Designing a nanobody against a Pseudoalteromonas DUF3135 domain-containing protein

The target is a DUF3135 domain-containing protein from Pseudoalteromonas: MLVADYIETALNVAKKFELLRNPLLQELYLRRTHHEIMNKMCDPLIHNAIRKQCLEQLYKPLLALKRFYKVHNNTAQFLILEREARILSHEFNPF

The starting nanobody, numbered sequentially along its chain: EVQLVESGGGLVQPGGSLRLSCAASGFTFENYYMSWVRQAPGKGLEWIGRIYLYGPTKYNPSLESLVTISRDNSKNTLYLQMNSLRAEDTATYYCARLNLESFGSSGIYGLDVWGQGTTVTVSS

Predicted starting complex, target first:
Amino acid sequence: MLVADYIETALNVAKKFELLRNPLLQELYLRRTHHEIMNKMCDPLIHNAIRKQCLEQLYKPLLALKRFYKVHNNTAQFLILEREARILSHEFNPF
Amino acid sequence: EVQLVESGGGLVQPGGSLRLSCAASGFTFENYYMSWVRQAPGKGLEWIGRIYLYGPTKYNPSLESLVTISRDNSKNTLYLQMNSLRAEDTATYYCARLNLESFGSSGIYGLDVWGQGTTVTVSS
């Protein structure tokens, strides 16, 4: 299974909660997706091909989180996540 | 007031295991990287490892097989699990907070708040 397929499926679930006006569950699914991808990218026990896919695809949950936090007036929370992603991408770069 | 308080140290036999805790207060714990550092009697500081915000860790390569760092952001608590302890693991163990603006690849640089330490003695 491709990392991109996992992300697409997970972001579609988050979108359904947006349509249902359930921001608590929307945020939960967006953050879970982001952290799972980041944790896989950072895990040396994960096959390097999967880690590279995680690095290449992590912008997708980040863009969804950016939109979410902008709409819900919490840009500060997004900036923490973006900074963390930038640091971890350098510290744990699989390439 | 920013504070870190280690606990769980004590006397343990060779081959034993021990889990240290570090209780954090006075700051938003989940927004900071955290580290463990130790100092054996008469020796310099030895970086053990660090934990990032949401799970990833990096370890001193010489200790990586012996230790596991974890955190529980809901409890503002940092943990150090140590296994297969040896006499050379006798040390004072410190938890420390990493300043995000001073972050670097050197293990002990950028640590701006330190606990008082907890002493582990490995002896038969």
């Amino acid at each position: 299974m491709l990392v991109a397929d996992y992300i697409e499926t997970a972001l579609n679930v988050a979108k359904k909660f947006e349509l249902l006006r359930n921001p608590l569950l929307q945020e939960l699914y967006l953050r879970r997706t982001h952290h799972e991808i980041m944790n896989k990218m950072c895990d040396p026990l994960i096959h390097n091909a999967i880690r590279k896919q995680c690095l290449e695809q992590l912008y997708k949950p980040l863009l969804a989180l950016k939109r979410f936090y902008k709409v819900h007036n919490n840009t500060a929370q997004f900036l923490i996540l973006e900074r963390e992603a930038r640091i971890l991408s350098h510290e744990f770069n699989p390439f | 007031e920013v504070q870190l308080v280690e606990s769980g140290g004590g006397l343990v036999q060779p081959g034993g295991s021990l889990r240290l805790s570090c209780a954090a207060s006075g700051f938003t714990f989940e927004n900071y990287y955290m580290s463990w550092v130790r100092q054996a009697p008469g020796k310099g500081l030895e970086w053990i490892g660090r934990i990032y915000l949401y799970g990833p860790t990096k370890y001193n390569p010489s200790l990586e097989s012996l230790v596991t760092i974890s955190r529980d952001n809901s409890k503002n608590t940092l943990y150090l699990q140590m296994n297969s302890l040896r006499a050379e693991d006798t040390a004072t163990y410190y938890c420390a907070r990493l300043n995000l603006e001073s972050f670097g690849s050197s293990g002990i640089y950028g640590l701006d708040v330190w606990g008082q330490g907890t002493t582990v003695t490995v002896s038969s």

All structures and binding outcomes here are model predictions, and experiments might show otherwise.

Problem: The binder's Pro56 rests against target Cys42, Leu88 and Phe92, and its Glu101 forms a salt bridge with target Arg83. What do P56V and E101L together do to affinity?

Solution: They reduce predicted affinity, so the starting sequence remains the working design. Val56 keeps proline's partners, but the salt bridge disappears. Either swap could be responsible.

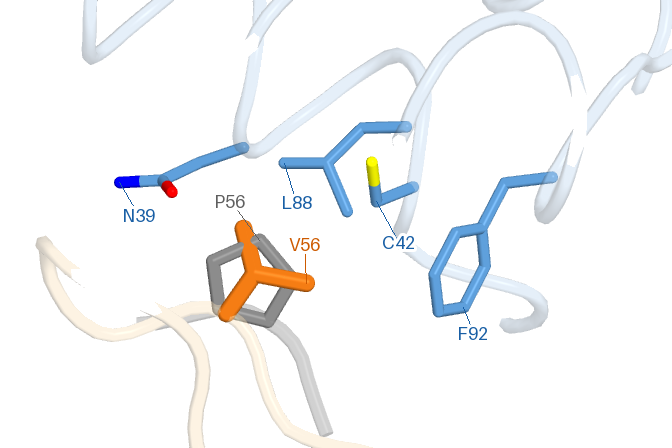
P56V near target Cys42, Leu88 and Phe92, with the old side chain gray, the new one orange and target residues blue. In every panel, a dashed line is a polar contact in that particular model; the text follows the consensus of the predictions, so the two can differ.

Problem: The binder's Leu98 has no lasting target contact, while Glu101 pairs with target Arg83. Which binds more strongly, the working design or a candidate with L98Q and E101L?

Solution: The working design, the model predicts. Neither new residue engages the target, and the missing salt bridge is again a plausible cost.

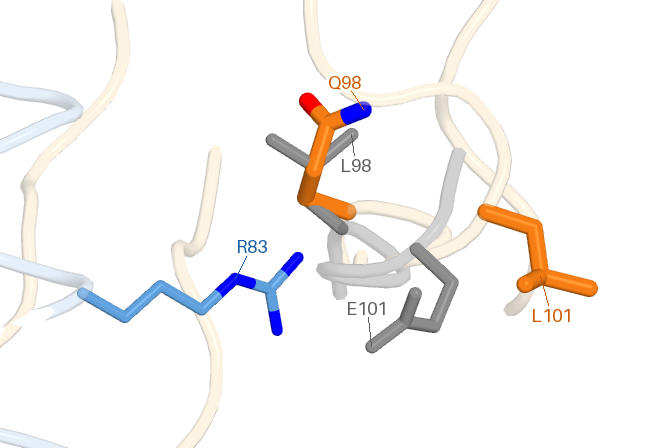
L98Q and E101L with target Arg83.

Problem: In CDR2, Tyr54 hydrogen-bonds to target Arg31 and lies against target His35 and Leu81. Should Y54R bind worse than the working design?

Solution: Yes, it is expected to bind worse. Arg54 loses the Leu81 contact and brings positive charge close to Arg31, which probably repels it.

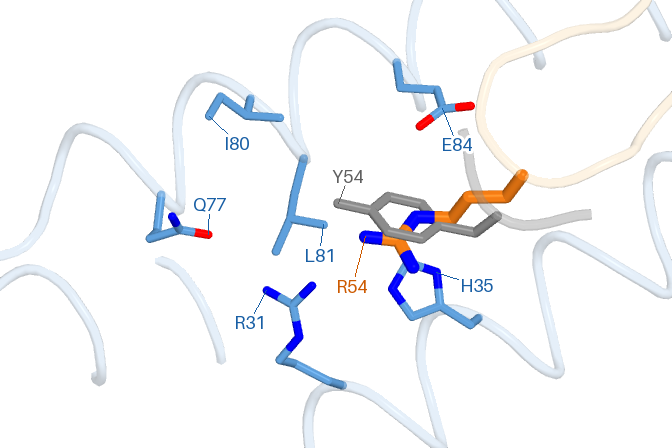
Y54R near target Arg31, His35 and Leu81.

Problem: The binder's Tyr52 touches target Leu88, Glu91 and Phe92, and hydrogen-bonds to that glutamate. Does Y52I impair binding?

Solution: Yes, predicted binding suffers badly, and the model cannot place the binder reliably. Isoleucine lacks both the broad ring and the hydroxyl, which likely anchor this loop.

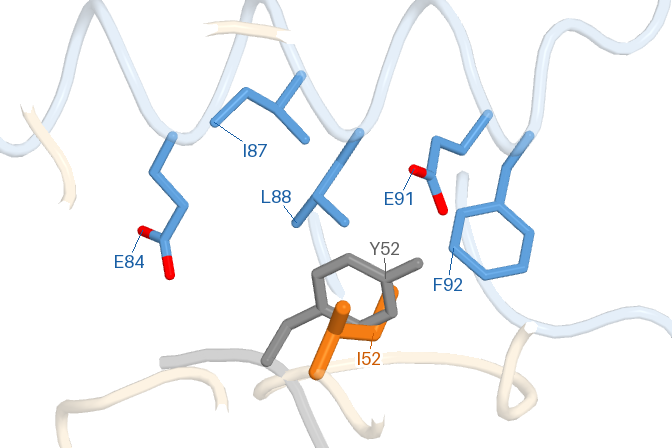
Y52I near target Leu88, Glu91 and Phe92.

Problem: The binder's Tyr33 touches target Glu84 and Ile87, hydrogen-bonding to the former. Its Lys58 touches target Phe92 and holds Glu91 by a salt bridge and a backbone hydrogen bond. What happens to affinity with Y33F and K58H?

Solution: Predicted affinity holds about steady, and neither swap is kept. Phe33 preserves the packing and His58 hydrogen-bonds to Glu91, suggesting that the hydroxyl and salt bridge are dispensable in this combination.

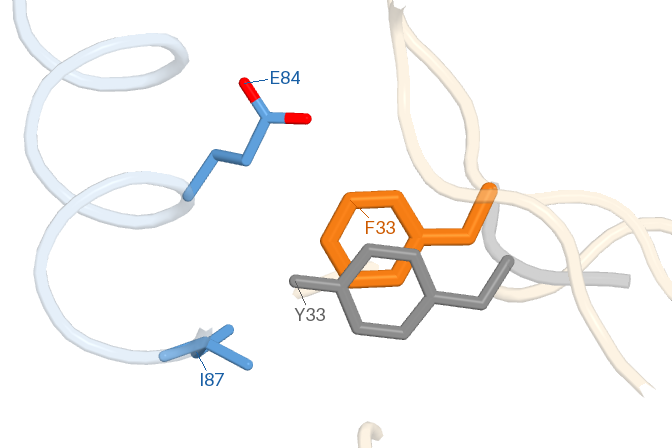
Y33F beside target Glu84 and Ile87.

Problem: The binder's Thr57 only grazes target Phe92, while Phe103 in CDR3 leans on target Ile87. What do T57A and F103Y do to affinity?

Solution: They raise predicted affinity, and both enter the working design. Ala57 remains marginal, whereas Tyr103 reaches target Arg83 as well as Ile87. A ring with a polar tip may suit this partly charged surface, though neither swap is tested alone.

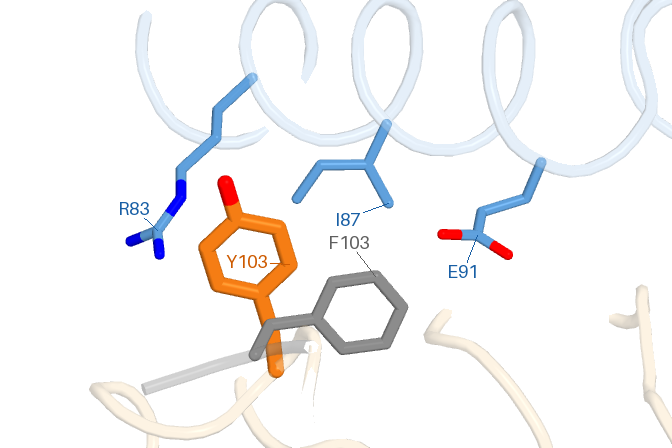
F103Y near target Arg83, Ile87 and Glu91.

Problem: The binder's Tyr33 sits on target Glu84 and Ile87, and its Leu100 makes a backbone hydrogen bond to target Arg83. Which binds more strongly, the working design or a candidate with Y33N and L100V?

Solution: The working design, by a wide predicted margin. The candidate has no dependable binding arrangement. Losing the ring that phenylalanine preserved may be the cause, but the two swaps are not separated.

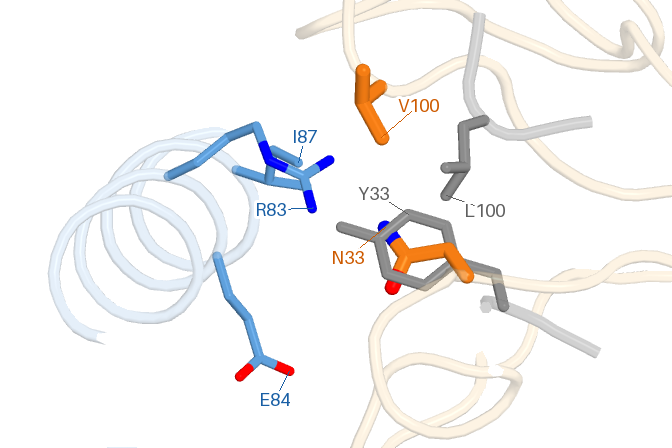
Y33N and L100V near target Arg83, Glu84 and Ile87.

Problem: Tyr109 in CDR3 makes no stable contact with the target. Should Y109G bind worse?

Solution: No, it is predicted to bind about the same, and it is set aside. Gly109 makes no stable contact either, so this position probably contributes little.

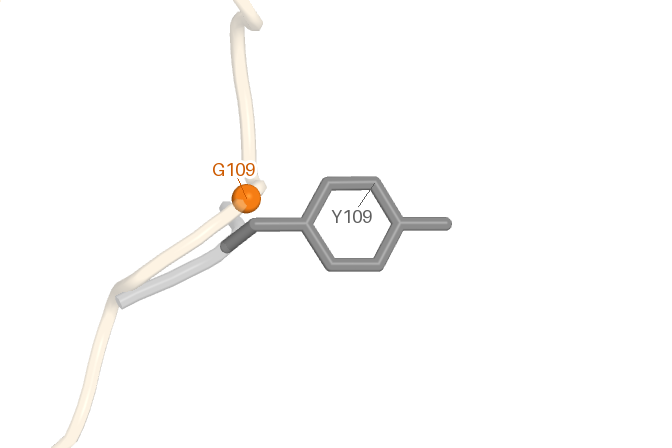
Y109G, with no target residue close enough to draw.

Problem: The binder's Leu100 bonds to target Arg83 through the backbone, and in the current working design Glu101 has no steady partner. Do L100V and E101L impair binding?

Solution: No, they improve predicted binding, and both are carried forward. Val100 settles against target Ile80, Arg83 and Glu84, and Leu101 against Ile80 and Arg83. The pair probably benefits from covering the isoleucine and the hydrocarbon stems of the charged residues. Unlike before, removing Glu101 sacrifices no steady salt bridge.

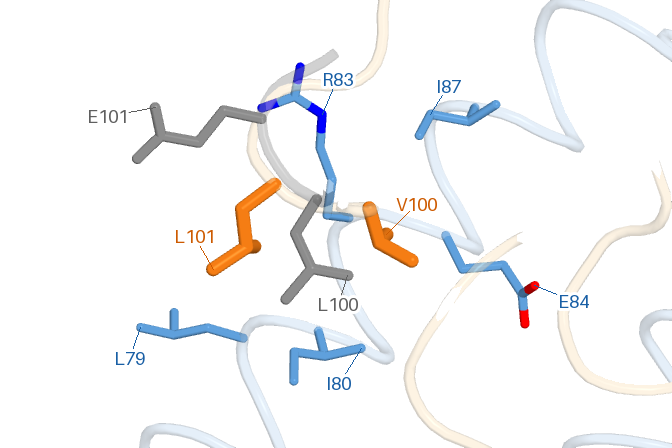
L100V and E101L near target Ile80, Arg83 and Glu84, with the old binder laid onto the new pose.

Problem: The binder's Pro56 now touches target Cys42 and Phe92. What happens to affinity when P56I is introduced?

Solution: Predicted affinity falls sharply, even though Ile56 adds contacts with target Met38, Asn39 and Leu88. Elsewhere, the binder's Asn31 lets go of target Gln77 and Ile80. Proline's compact, rigid ring may help seat the whole binder.

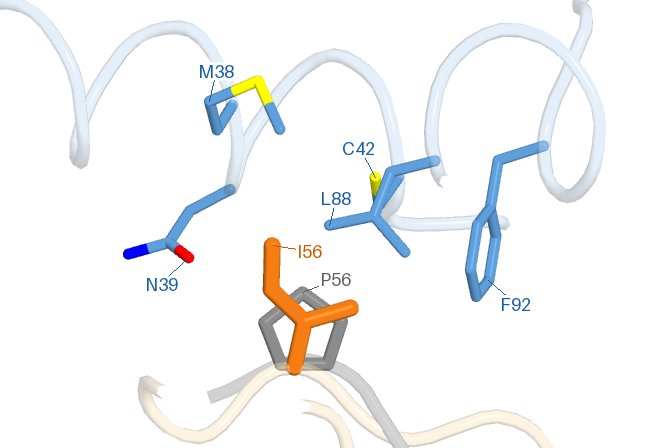
P56I among target Met38, Asn39, Cys42, Leu88 and Phe92.

Problem: The binder's Lys58 bonds to the backbone of target Glu91 and touches neighboring Phe92, while its Ser105 just brushes Glu91. Should a candidate with K58W and S105Y bind worse?

Solution: Yes, far worse in the prediction, which yields no trustworthy placement. Two bulky rings may crowd the area around Glu91, but there are no contacts to confirm this.

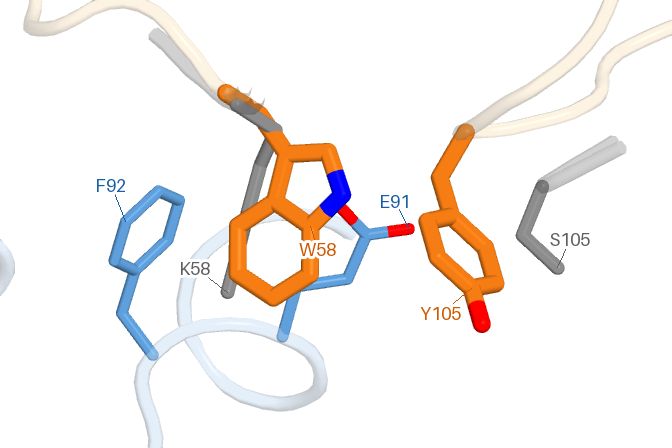
K58W and S105Y near target Glu91 and Phe92, with the candidate laid onto the earlier design's pose.

Problem: The binder's Leu98 still has no lasting target contact. What does L98E do to affinity?

Solution: It raises predicted affinity and joins the working design. Glu98 finds no steady partner either, although the binder's Leu101 now reaches target Leu79. A shift in CDR3 is possible, but the contacts do not really explain the gain.

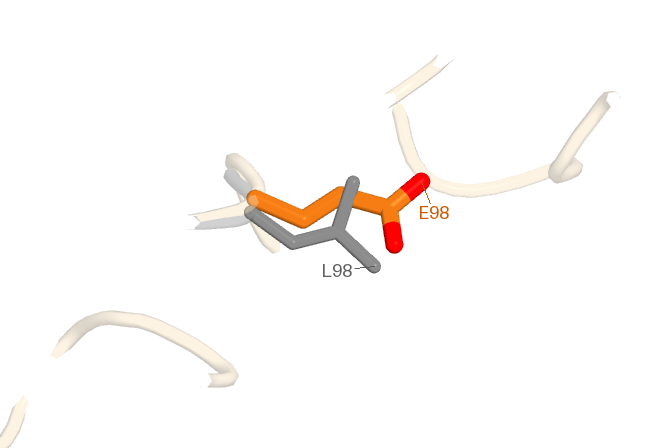
L98E, with no target residue close enough to draw.

Problem: The binder's Tyr54 hydrogen-bonds to target Arg31, touches target His35 and makes a backbone bond to target Asn39. Its Pro56 meets target Cys42 and Phe92. Which binds more strongly, the working design or a candidate with Y54I and P56I?

Solution: The working design is predicted to bind far more strongly, and the candidate's position is uncertain. Replacing both rings probably disturbs the fit of CDR2.

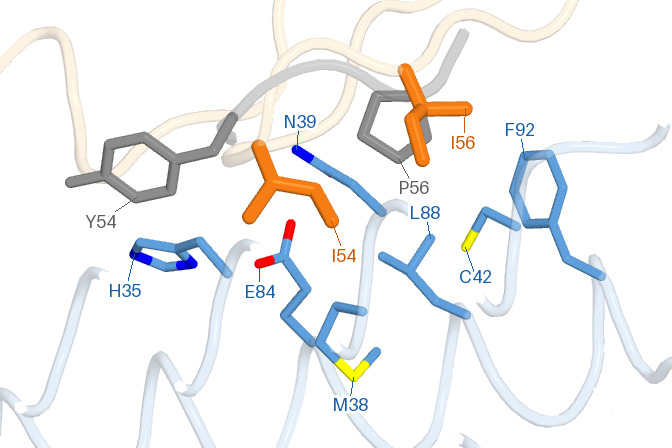
Y54I and P56I near target His35, Asn39, Cys42 and Phe92, with the candidate laid onto the earlier design's pose.

Problem: With Glu98 in the binder, Pro56 still rests on target Cys42 and Phe92. Does P56I alone impair binding?

Solution: Yes, modelled binding is severely impaired. Ile56 keeps both partners, but hydrogen bonds from binder Asn31 to target Gln77 and from binder Tyr54 to target Asn39 vanish. This again suggests that proline positions other residues.

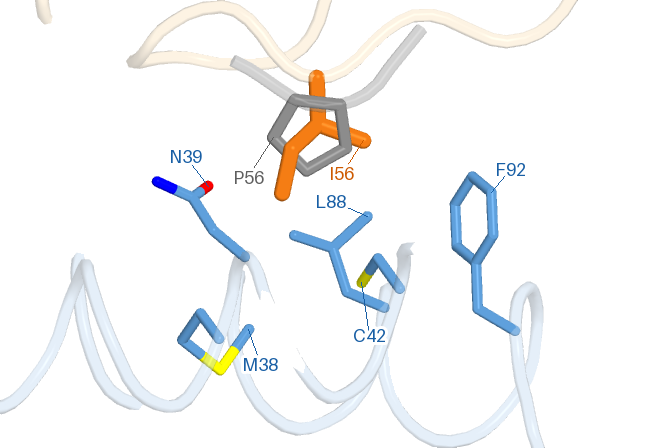
P56I near target Asn39, Cys42 and Phe92.

Problem: The binder's Pro56 contacts target Cys42 and Phe92, and its Val100 contacts target Ile80, Arg83 and Glu84. What happens to affinity with P56V and V100L?

Solution: Computed affinity drops steeply. Val56 adds target Asn39, but Leu100 trades valine's packing for a backbone bond to Arg83, and the binder's Lys58 loses its bond to target Glu91. Both swaps may contribute.

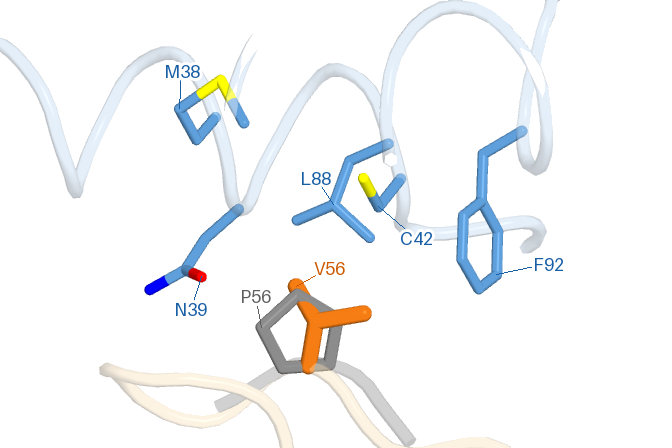
P56V near target Asn39, Cys42 and Phe92.

Problem: The binder's Tyr54 engages target Arg31, His35 and Asn39. What does Y54I alone do to affinity?

Solution: It reduces predicted affinity. Ile54 touches target His35, Met38, Asn39 and Leu88 and makes a backbone bond to Glu84. However, the hydrogen bond to Arg31 is gone, as it is with arginine here, which may explain both losses.

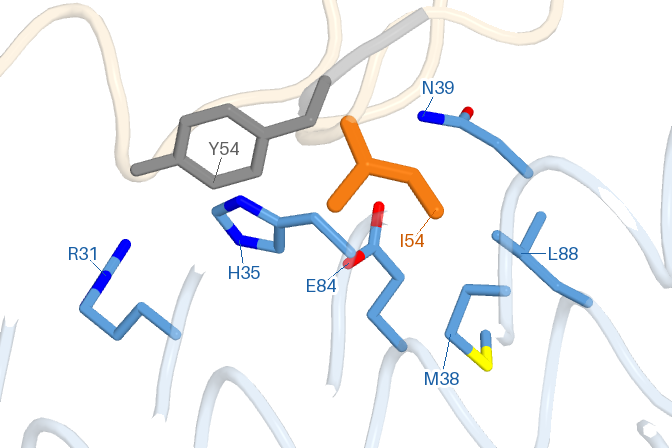
Y54I near target Arg31, His35, Asn39 and Glu84.

The best design carries T57A, L98E, L100V, E101L and F103Y, and is predicted to bind far better than the start: EVQLVESGGGLVQPGGSLRLSCAASGFTFENYYMSWVRQAPGKGLEWIGRIYLYGPAKYNPSLESLVTISRDNSKNTLYLQMNSLRAEDTATYYCARENVLSYGSSGIYGLDVWGQGTTVTVSS

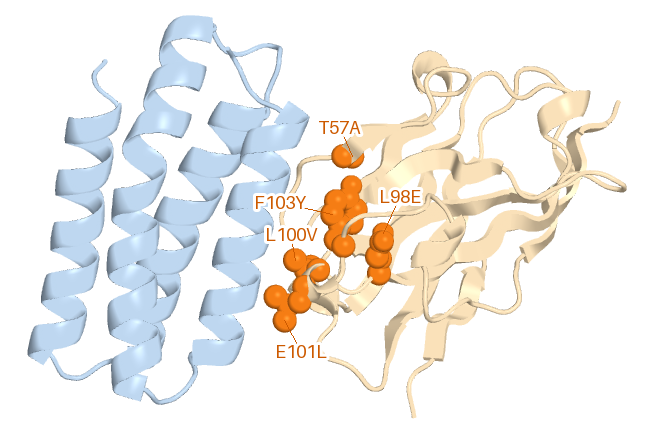
The final complex, with the target pale blue, the binder pale orange and side chains that differ from the start as orange spheres.

What does this target want from a binder? Against its helices, the predictions favor an aromatic ring at binder position 33 over target Glu84 and Ile87, and tyrosines at 52 and 54 that combine packing with hydrogen bonds to target Glu91 and Arg31. They favor proline at 56 and a hydrogen-bonding residue such as lysine or histidine at 58.

In CDR3, they favor the nonpolar pair Val100 and Leu101 around target Ile80 and Arg83, Tyr103 (tested only alongside Ala57) over target Ile87, and Glu98 for reasons that remain unclear. They disfavor isoleucine in place of the CDR2 tyrosines, positive charge beside target Arg31, paired bulky rings at 58 and 105, and branched side chains at 56, even when these touch more of the target.